Designing a nanobody against ribosomal RNA small subunit methyltransferase B

The target is ribosomal RNA small subunit methyltransferase B from Enterobacterales: MKNNYNLRSIAAQTIGQVLDQGQSLSTLLPALNNKISDKDRALLQELCFGTLRVLPQLEWCIQQLMAKPMVGKQRTLHYLLMVGMYQLLYTRIPAHAAWRKRSMARWR

The starting nanobody, numbered sequentially rather than by an antibody scheme: QVQLVESGGGLVRTGGSLRLSCAASGSISSDNIMKWYRQAPGLQREWIATILSSGSTYYASSVEGRFTGSRENEETVYLYLNNLEPEDTAVYYCEVQDLRGLRDYWGQGTQVTVSS

Modelled complex:
């Protein structure tokens, strides 16, 4: 199967299941391991754990940048924005390096 | 090993209030998520609240506005049950999801009974 997954989207969906649907990372992450490369497993775990640890700060940041809150039926899009913000603000990856990591993950 | 003990359950009349407590014993990471669930007889366990290590809370729509979760510290959370109705009668369970070890721990539950 071609590598046609977006790791940030997977992280966003996983976070939503933990927060809104009563799931746990201990159940969700192992179920994904067979569908994701070994290198991407570590990054997925970092995205999920990191975003959850600083979620209130990320929500505050997004609210400062958005004129209107994102509401309605697309909560996964909201969490995707949070995952992206987490990477930019907390991982200390320069924009160029972040672009390169996304290209490598996508290629895999 | 981590053990969770729920307390504060009991018999209360419709419209009444209770405060449930969940305390973890043993070594637990400060990076944890604590959750509340309930299970009425013959029904599936229902998620009702999520409490992050930061104290941020999320609620199922069935209880939002009536139940309030709070975190005292890394090992203890509360669930305030307000405006109770007979359909809130259930065993209430606490869970901790330890983010470092990817381990979940469950309490034995505390009974809440709401009489009409």
């Amino acid at each position: 199967m071609k590598n046609n997954y977006n790791l940030r989207s997977i992280a966003a969906q996983t976070i939503g299941q933990v927060l809104d649907q009563g799931q746990s990372l201990s159940t969700l992450l192992p179920a994904l391991n067979n569908k994701i490369s070994d290198k991407d497993r570590a990054l997925l775990q970092e995205l999920c754990f990191g975003t959850l640890r600083v979620l209130p700060q990320l929500e505050w940041c997004i609210q400062q940048l958005m004129a209107k809150p994102m509401v309605g039926k697309q909560r996964t899009l909201h969490y995707l924005l949070m995952v992206g913000m987490y990477q930019l603000l907390y991982t200390r990856i320069p924009a160029h390096a972040a672009w390169r990591k996304r290209s490598m993950a996508r290629w895999r | 090993q981590v053990q969770l003990v729920e307390s504060g359950g009991g018999l209360v009349r419709t419209g009444g209030s209770l405060r449930l407590s969940c305390a973890a014993s043993g070594s637990i990471s400060s990076d944890n998520i604590m959750k509340w669930y309930r299970q009425a007889p013959g029904l599936q366990r229902e998620w009702i609240a999520t409490i992050l290590s930061s104290g941020s809370t999320y609620y199922a729509s069935s209880v939002e506005g009536r139940f309030t979760g709070s975190r005292e510290n890394e090992e203890t959370v509360y669930l305030y049950l307000n405006n109770l109705e007979p359909e809130d009668t259930a065993v209430y369970y606490c869970e901790v999801q330890d983010l470092r070890g990817l381990r979940d721990y469950w309490g034995q539950g505390t009974q809440v009974t709401v009489s009409s």

All structures and binding effects described here are computed predictions, not laboratory measurements.

What do T50V and Y58V do in the nanobody's CDR2, where Thr50 grazes target Val18 and Leu19, and Tyr58 rests on target Leu19 and Leu55? The mutant is predicted to bind much more weakly than the starting design, which remains the current lead. No reliable pose emerges. Lost aromatic contact may contribute, but the two mutations cannot be separated.

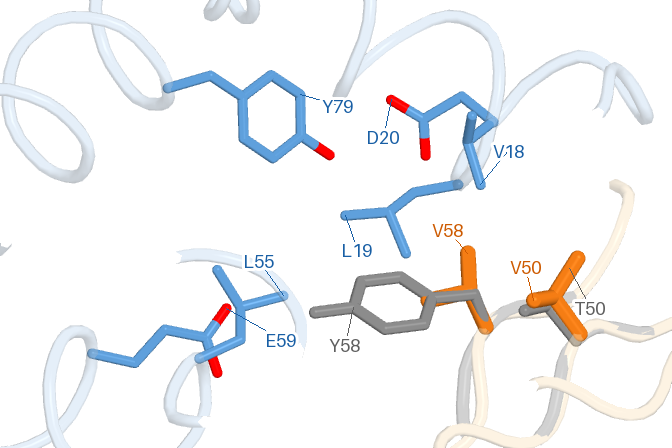
Y58V and T50V overlaid on the lead's pose near target Leu19 and Leu55, with old side chains gray, new ones orange and target residues blue. Here and below, any dashes link polar atoms that lie close in one sampled model; some don't hold up in repeat predictions, and the text doesn't count them.

How about L52N and S56F, given that CDR2 Leu52 lies against target Leu19 and Leu55 while Ser56 brushes target Pro56? Predicted affinity falls sharply, and the pair is dropped. The complex is uncertain, though a polar asparagine plausibly suits those leucines poorly.

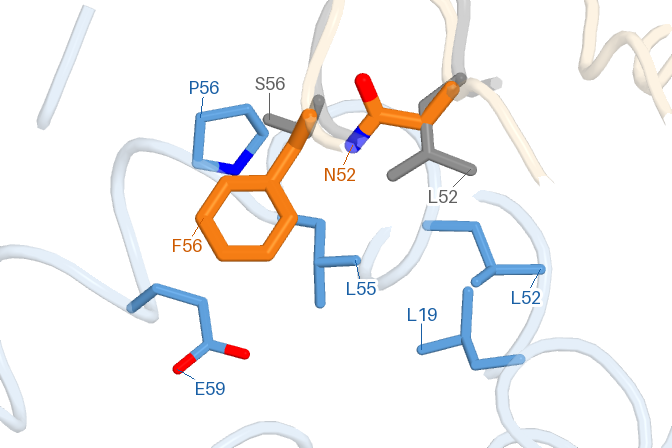
L52N and S56F near target Leu19, Leu55 and Pro56.

CDR1 Asp31 forms a salt bridge with target Arg53, binder Leu52 meets target Leu19 and Leu55, and CDR3 Leu99 meets target Leu25 and Phe49. What follows from D31A, L52W and L99W? They are predicted to be very damaging and are discarded. No dependable pose remains, perhaps because the salt bridge disappears while two tryptophans crowd the interface.

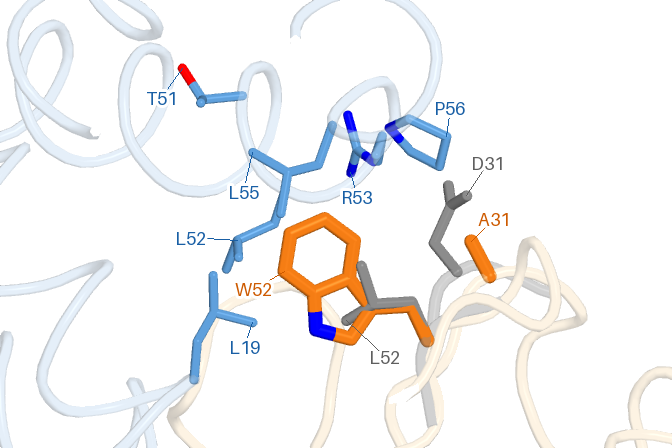
L52W and D31A overlaid on the lead's pose near target Leu19, Arg53 and Leu55.

CDR1 Lys35 hydrogen-bonds to the target backbone at Val18 and Gln23, CDR3 Gln97 does so at Gln23, and CDR3 Leu102 covers target Leu25 and Ser26. How do K35I, Q97E and L102Y fare? Predicted affinity drops steeply, so the lead stands. The new contacts are unclear, but neither isoleucine nor charged glutamate can donate a side-chain hydrogen bond, which may matter here.

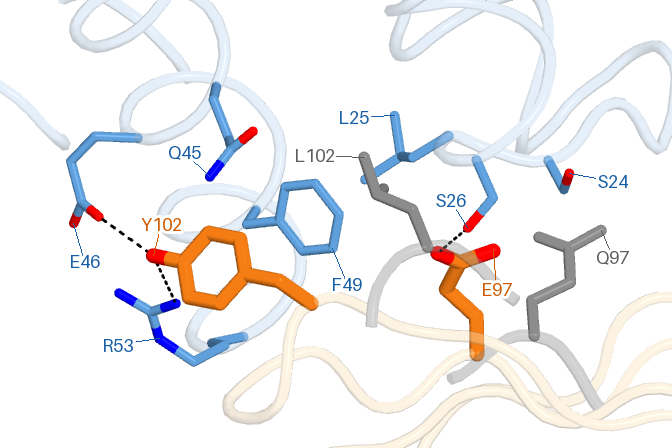
Q97E and L102Y near target Ser24, Leu25 and Ser26.

What happens with Q97H, R100Y and R103N in CDR3, where Gln97 bonds to target Gln23, and Arg100 and Arg103 skim target Arg53 and Ser26 respectively? This mutant is predicted to bind far more weakly and is set aside. It cannot be placed reliably; histidine may fail to reproduce glutamine's backbone bond.

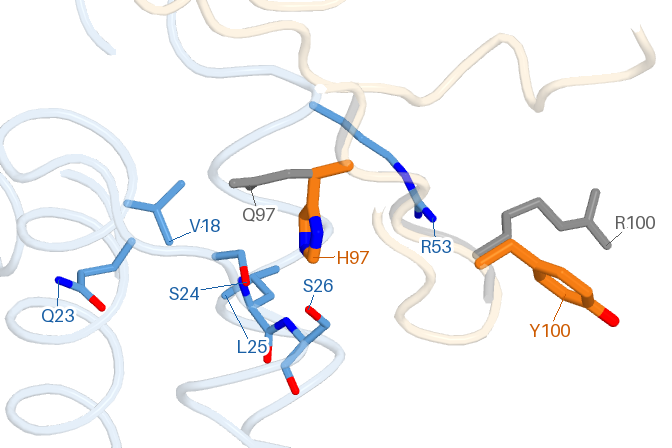
R100Y and Q97H overlaid on the lead's pose near target Gln23 and Arg53.

Binder Asp31 pairs with target Arg53, Ile33 lightly touches target Val18 and Leu52, and Ser54 sits against target Pro56. What is the effect of D31F, I33P and S54P? The set is predicted to be severely damaging and is not kept. The pose is unresolved, and the prolines could distort CDR1 and CDR2.

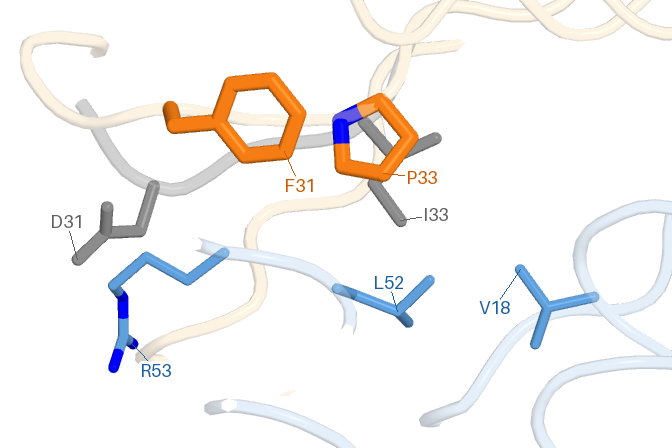
D31F and I33P near target Val18, Leu52 and Arg53.

What if T50W and L99P replace a threonine grazing target Val18 and Leu19 and a leucine contacting target Leu25 and Phe49? Predicted affinity falls far below that of the lead, which stays. No convincing complex forms: tryptophan may be too large, or proline may bend CDR3 unfavorably.

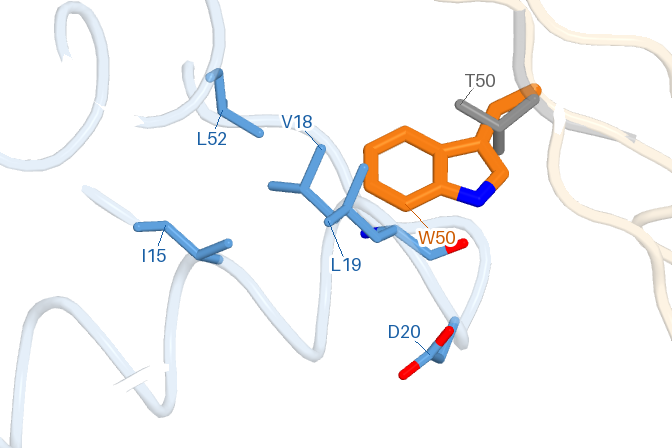
T50W overlaid on the lead's pose near target Val18 and Leu19.

Binder Ile33 skims target Val18 and Leu52, Tyr58 covers target Leu19 and Leu55, and CDR3 Asp104 hydrogen-bonds to target Ser24 and Ser26. Where do I33L, Y58F and D104T leave the design? It is predicted to bind much more weakly, and none is retained. Without a trustworthy pose, losing the aspartate's bonds or the tyrosine's hydroxyl is only a possible cause.

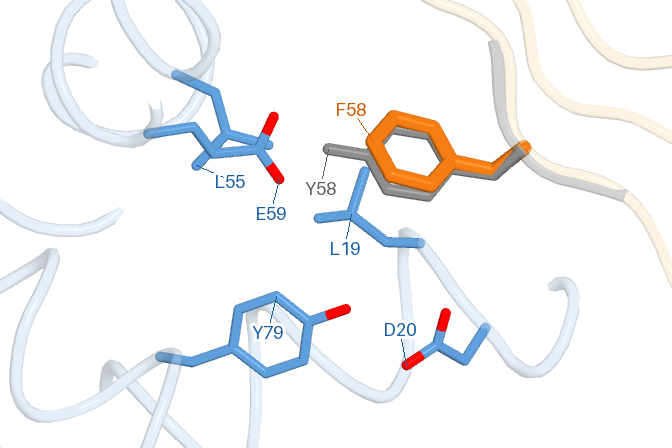
Y58F overlaid on the lead's pose near target Leu19, Leu55 and Glu59.

What comes of Y58R and L99I, replacing the tyrosine on target Leu19 and Leu55 and the leucine on target Leu25 and Phe49? Predicted affinity rises, and this mutant becomes the current lead. Arg58 still touches target Leu19 and forms salt bridges with target Asp20 and Glu59, while Ile99 rests on target Phe49. The charge pairs may outweigh repulsion from nearby target Arg75, though either mutation could be responsible.

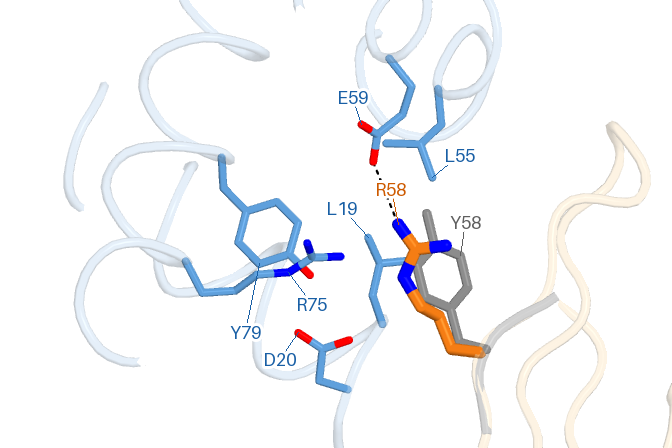
Y58R near target Leu19, Asp20, Glu59 and Arg75.

Target Arg53 pairs with binder Asp31 and brushes binder Arg100, while binder Leu52 contacts target Leu19 and Leu55. How do D31V, L52M and R100E affect this lead? The mutant is predicted to bind more tightly, and all three carry forward. Glu100 now bridges to target Arg53 and touches target Phe49, Val31 leans on that same arginine, and Met52 keeps both leucine contacts. Swapping a positive charge for a negative one beside the arginine is a likely contributor, although it is not tested alone.

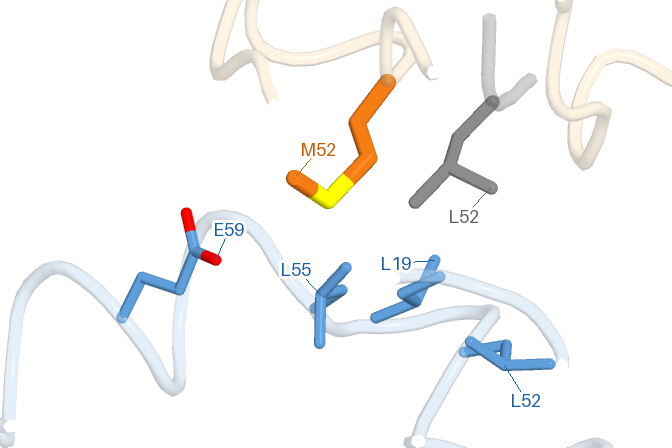
L52M near target Leu19 and Leu55.

In CDR1, Ile33 now rests on target Leu19, and Lys35 bonds to the target backbone at Val18, Gln21 and Gln23. What do I33F and K35Y do? They are predicted to be highly damaging, leaving the lead unchanged. The placement is unreliable; two rings may fit poorly where a slender lysine reaches the backbone.

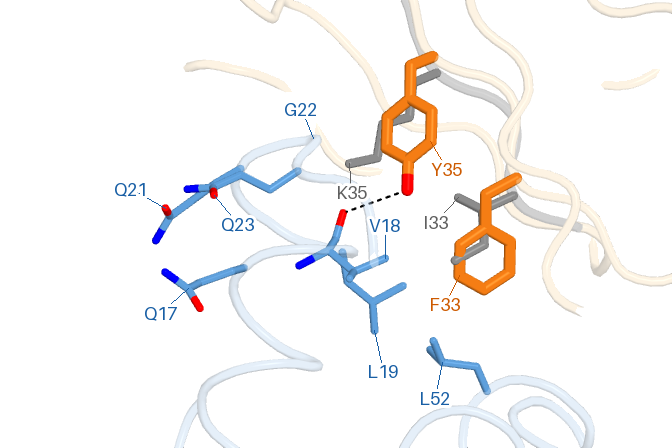
K35Y and I33F near target Val18, Leu19, Gln21 and Gln23.

In CDR3, Gln97 bonds to target Gln23, Ile99 contacts target Leu25, Phe49 and Leu52, and Glu100 pairs with target Arg53. What results from Q97N, I99L and E100L? Predicted affinity falls, and the lead holds. Asn97 only grazes target Val18, Leu99 touches target Leu52 and Arg53 with a backbone hydrogen bond to the latter, and Leu100 meets that arginine without a salt bridge. Binder Lys35 also loses target Gln21 while settling against Val18, and binder Leu102 leaves target Leu25. The lost polar contacts probably outweigh the gains.

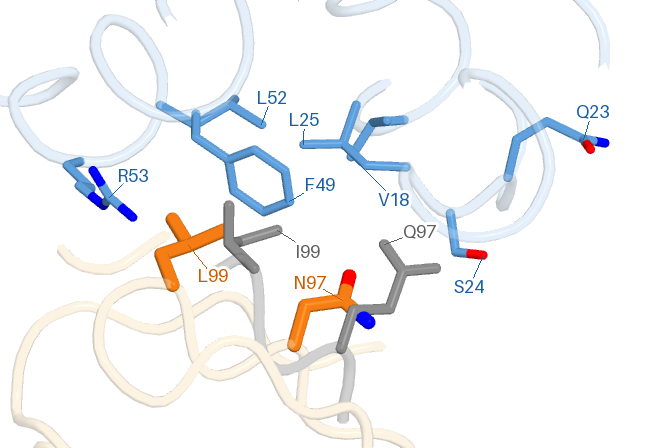
I99L and Q97N near target Gln23, Phe49 and Arg53.

Binder Lys35 and Thr50 both bond to the target backbone, the latter at Leu19, and Glu100 bridges to target Arg53. How does a mutant with K35T, T50S and E100Y compare? It is predicted to bind far more weakly and is dropped. Its contacts cannot be assigned, but threonine probably lacks lysine's reach, and tyrosine lacks glutamate's charge.

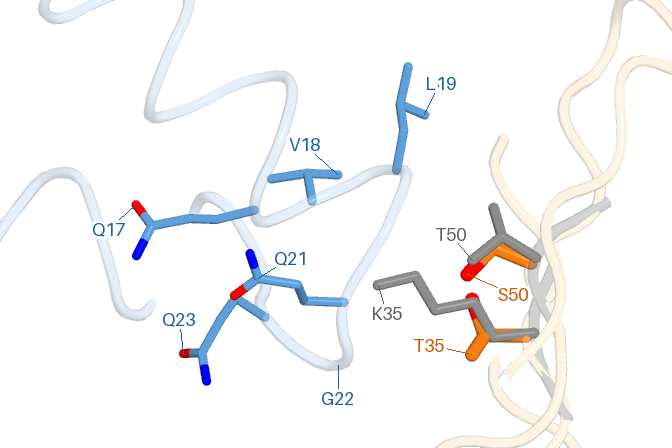
K35T and T50S overlaid on the lead's pose near target Val18, Leu19 and Gln23.

What about I33F, T50F and Q97S, which replace two residues touching target Leu19 and the glutamine bonded to target Gln23? Predicted affinity falls greatly, and the lead is kept. No clear pose appears, possibly reflecting crowding by the phenylalanines and lost bonds to the target backbone.

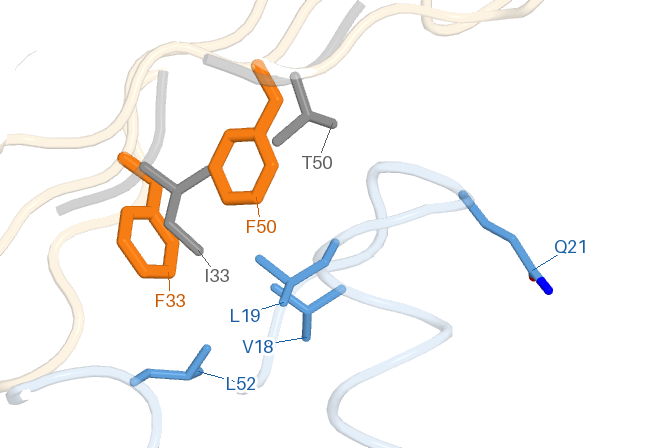
T50F and I33F near target Val18, Leu19 and Leu52.

In CDR2, Gly55 and Thr57 have no consistent target contact, while Arg58 pairs with target Asp20 but lies near target Arg75. What do G55T, T57I and R58Y bring? They are predicted to be advantageous, making this the current lead. The restored Tyr58 contacts target Leu19 and Tyr79 and hydrogen-bonds to target Glu59, which Thr55 grazes; Ile57 has no stable partner. Binder Ser53 replaces Ser54 against target Pro56, and Lys35 loses its bond to target Gln21. Relief of charge repulsion may help, as may a reshaped loop, so tyrosine alone cannot take the credit.

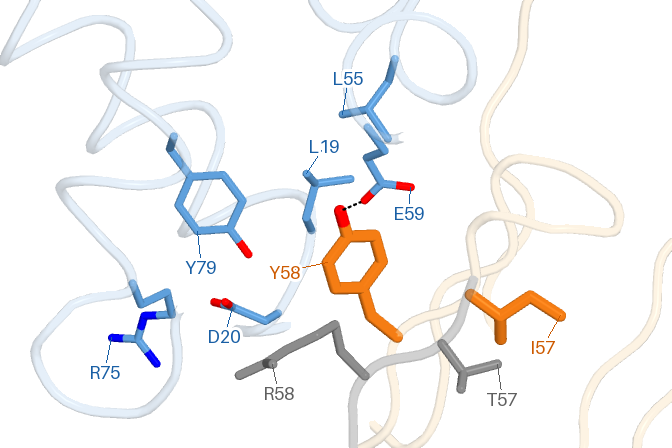
R58Y and T57I with target Leu19, Glu59, Arg75 and Tyr79.

With binder Val31 against target Arg53 and binder Ser53 against target Pro56, what do V31Y and S53M change? The mutant is predicted to bind much more weakly and is not adopted. Tyr31 touches target Leu52 and Arg53 and bonds to the former's backbone, but Met53 finds no lasting contact. Binder Ser54 returns to target Pro56, and Tyr58 loses target Tyr79. CDR2 may have shifted, though these contacts hardly explain so large a fall.

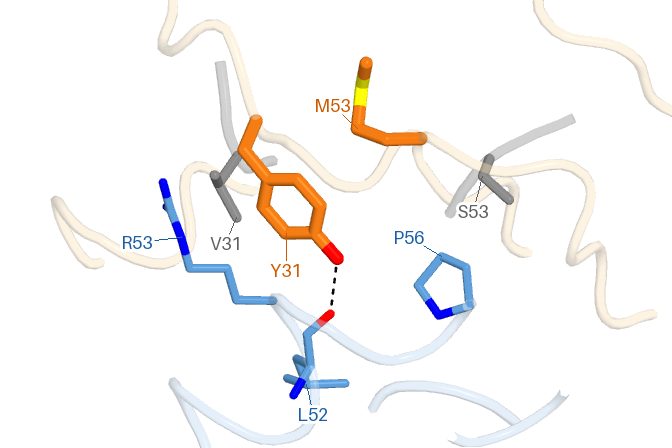
V31Y and S53M with target Leu52, Arg53 and Pro56.

The best design carries D31V, L52M, G55T, T57I, L99I and R100E, has a confidently modelled interface, and is predicted to bind far more tightly than the start: QVQLVESGGGLVRTGGSLRLSCAASGSISSVNIMKWYRQAPGLQREWIATIMSSTSIYYASSVEGRFTGSRENEETVYLYLNNLEPEDTAVYYCEVQDIEGLRDYWGQGTQVTVSS

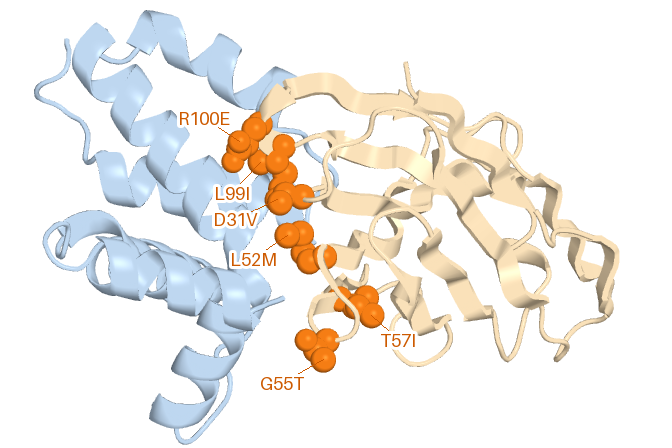
The final complex, with the target pale blue, the binder pale orange and side chains that differ from the start as orange spheres.

The predictions favor a binder that grips target residues 18 to 26 through hydrogen bonds from Lys35, framework Tyr37, Thr50, Gln97 and Asp104, with framework Trp47 lying against the target's loop. Around these, they favor moderately sized hydrophobic side chains: Met52 on target Leu19 and Leu55, Ile33 and Ile99 on target Leu52, and Ile99 and Leu102 on target Phe49. Target Arg53 is well served by binder Glu100 and Val31, target Glu59 by hydroxyls at binder positions 56 and 58, and target Pro56 by the small binder Ser53.

The predictions disfavor mutants that replace binder Lys35, Thr50, Gln97 or Glu100, put aromatic rings at positions 31, 33, 50 or 52, or add prolines to the binding loops. Because every mutant combines mutations, these preferences for individual positions remain inferences.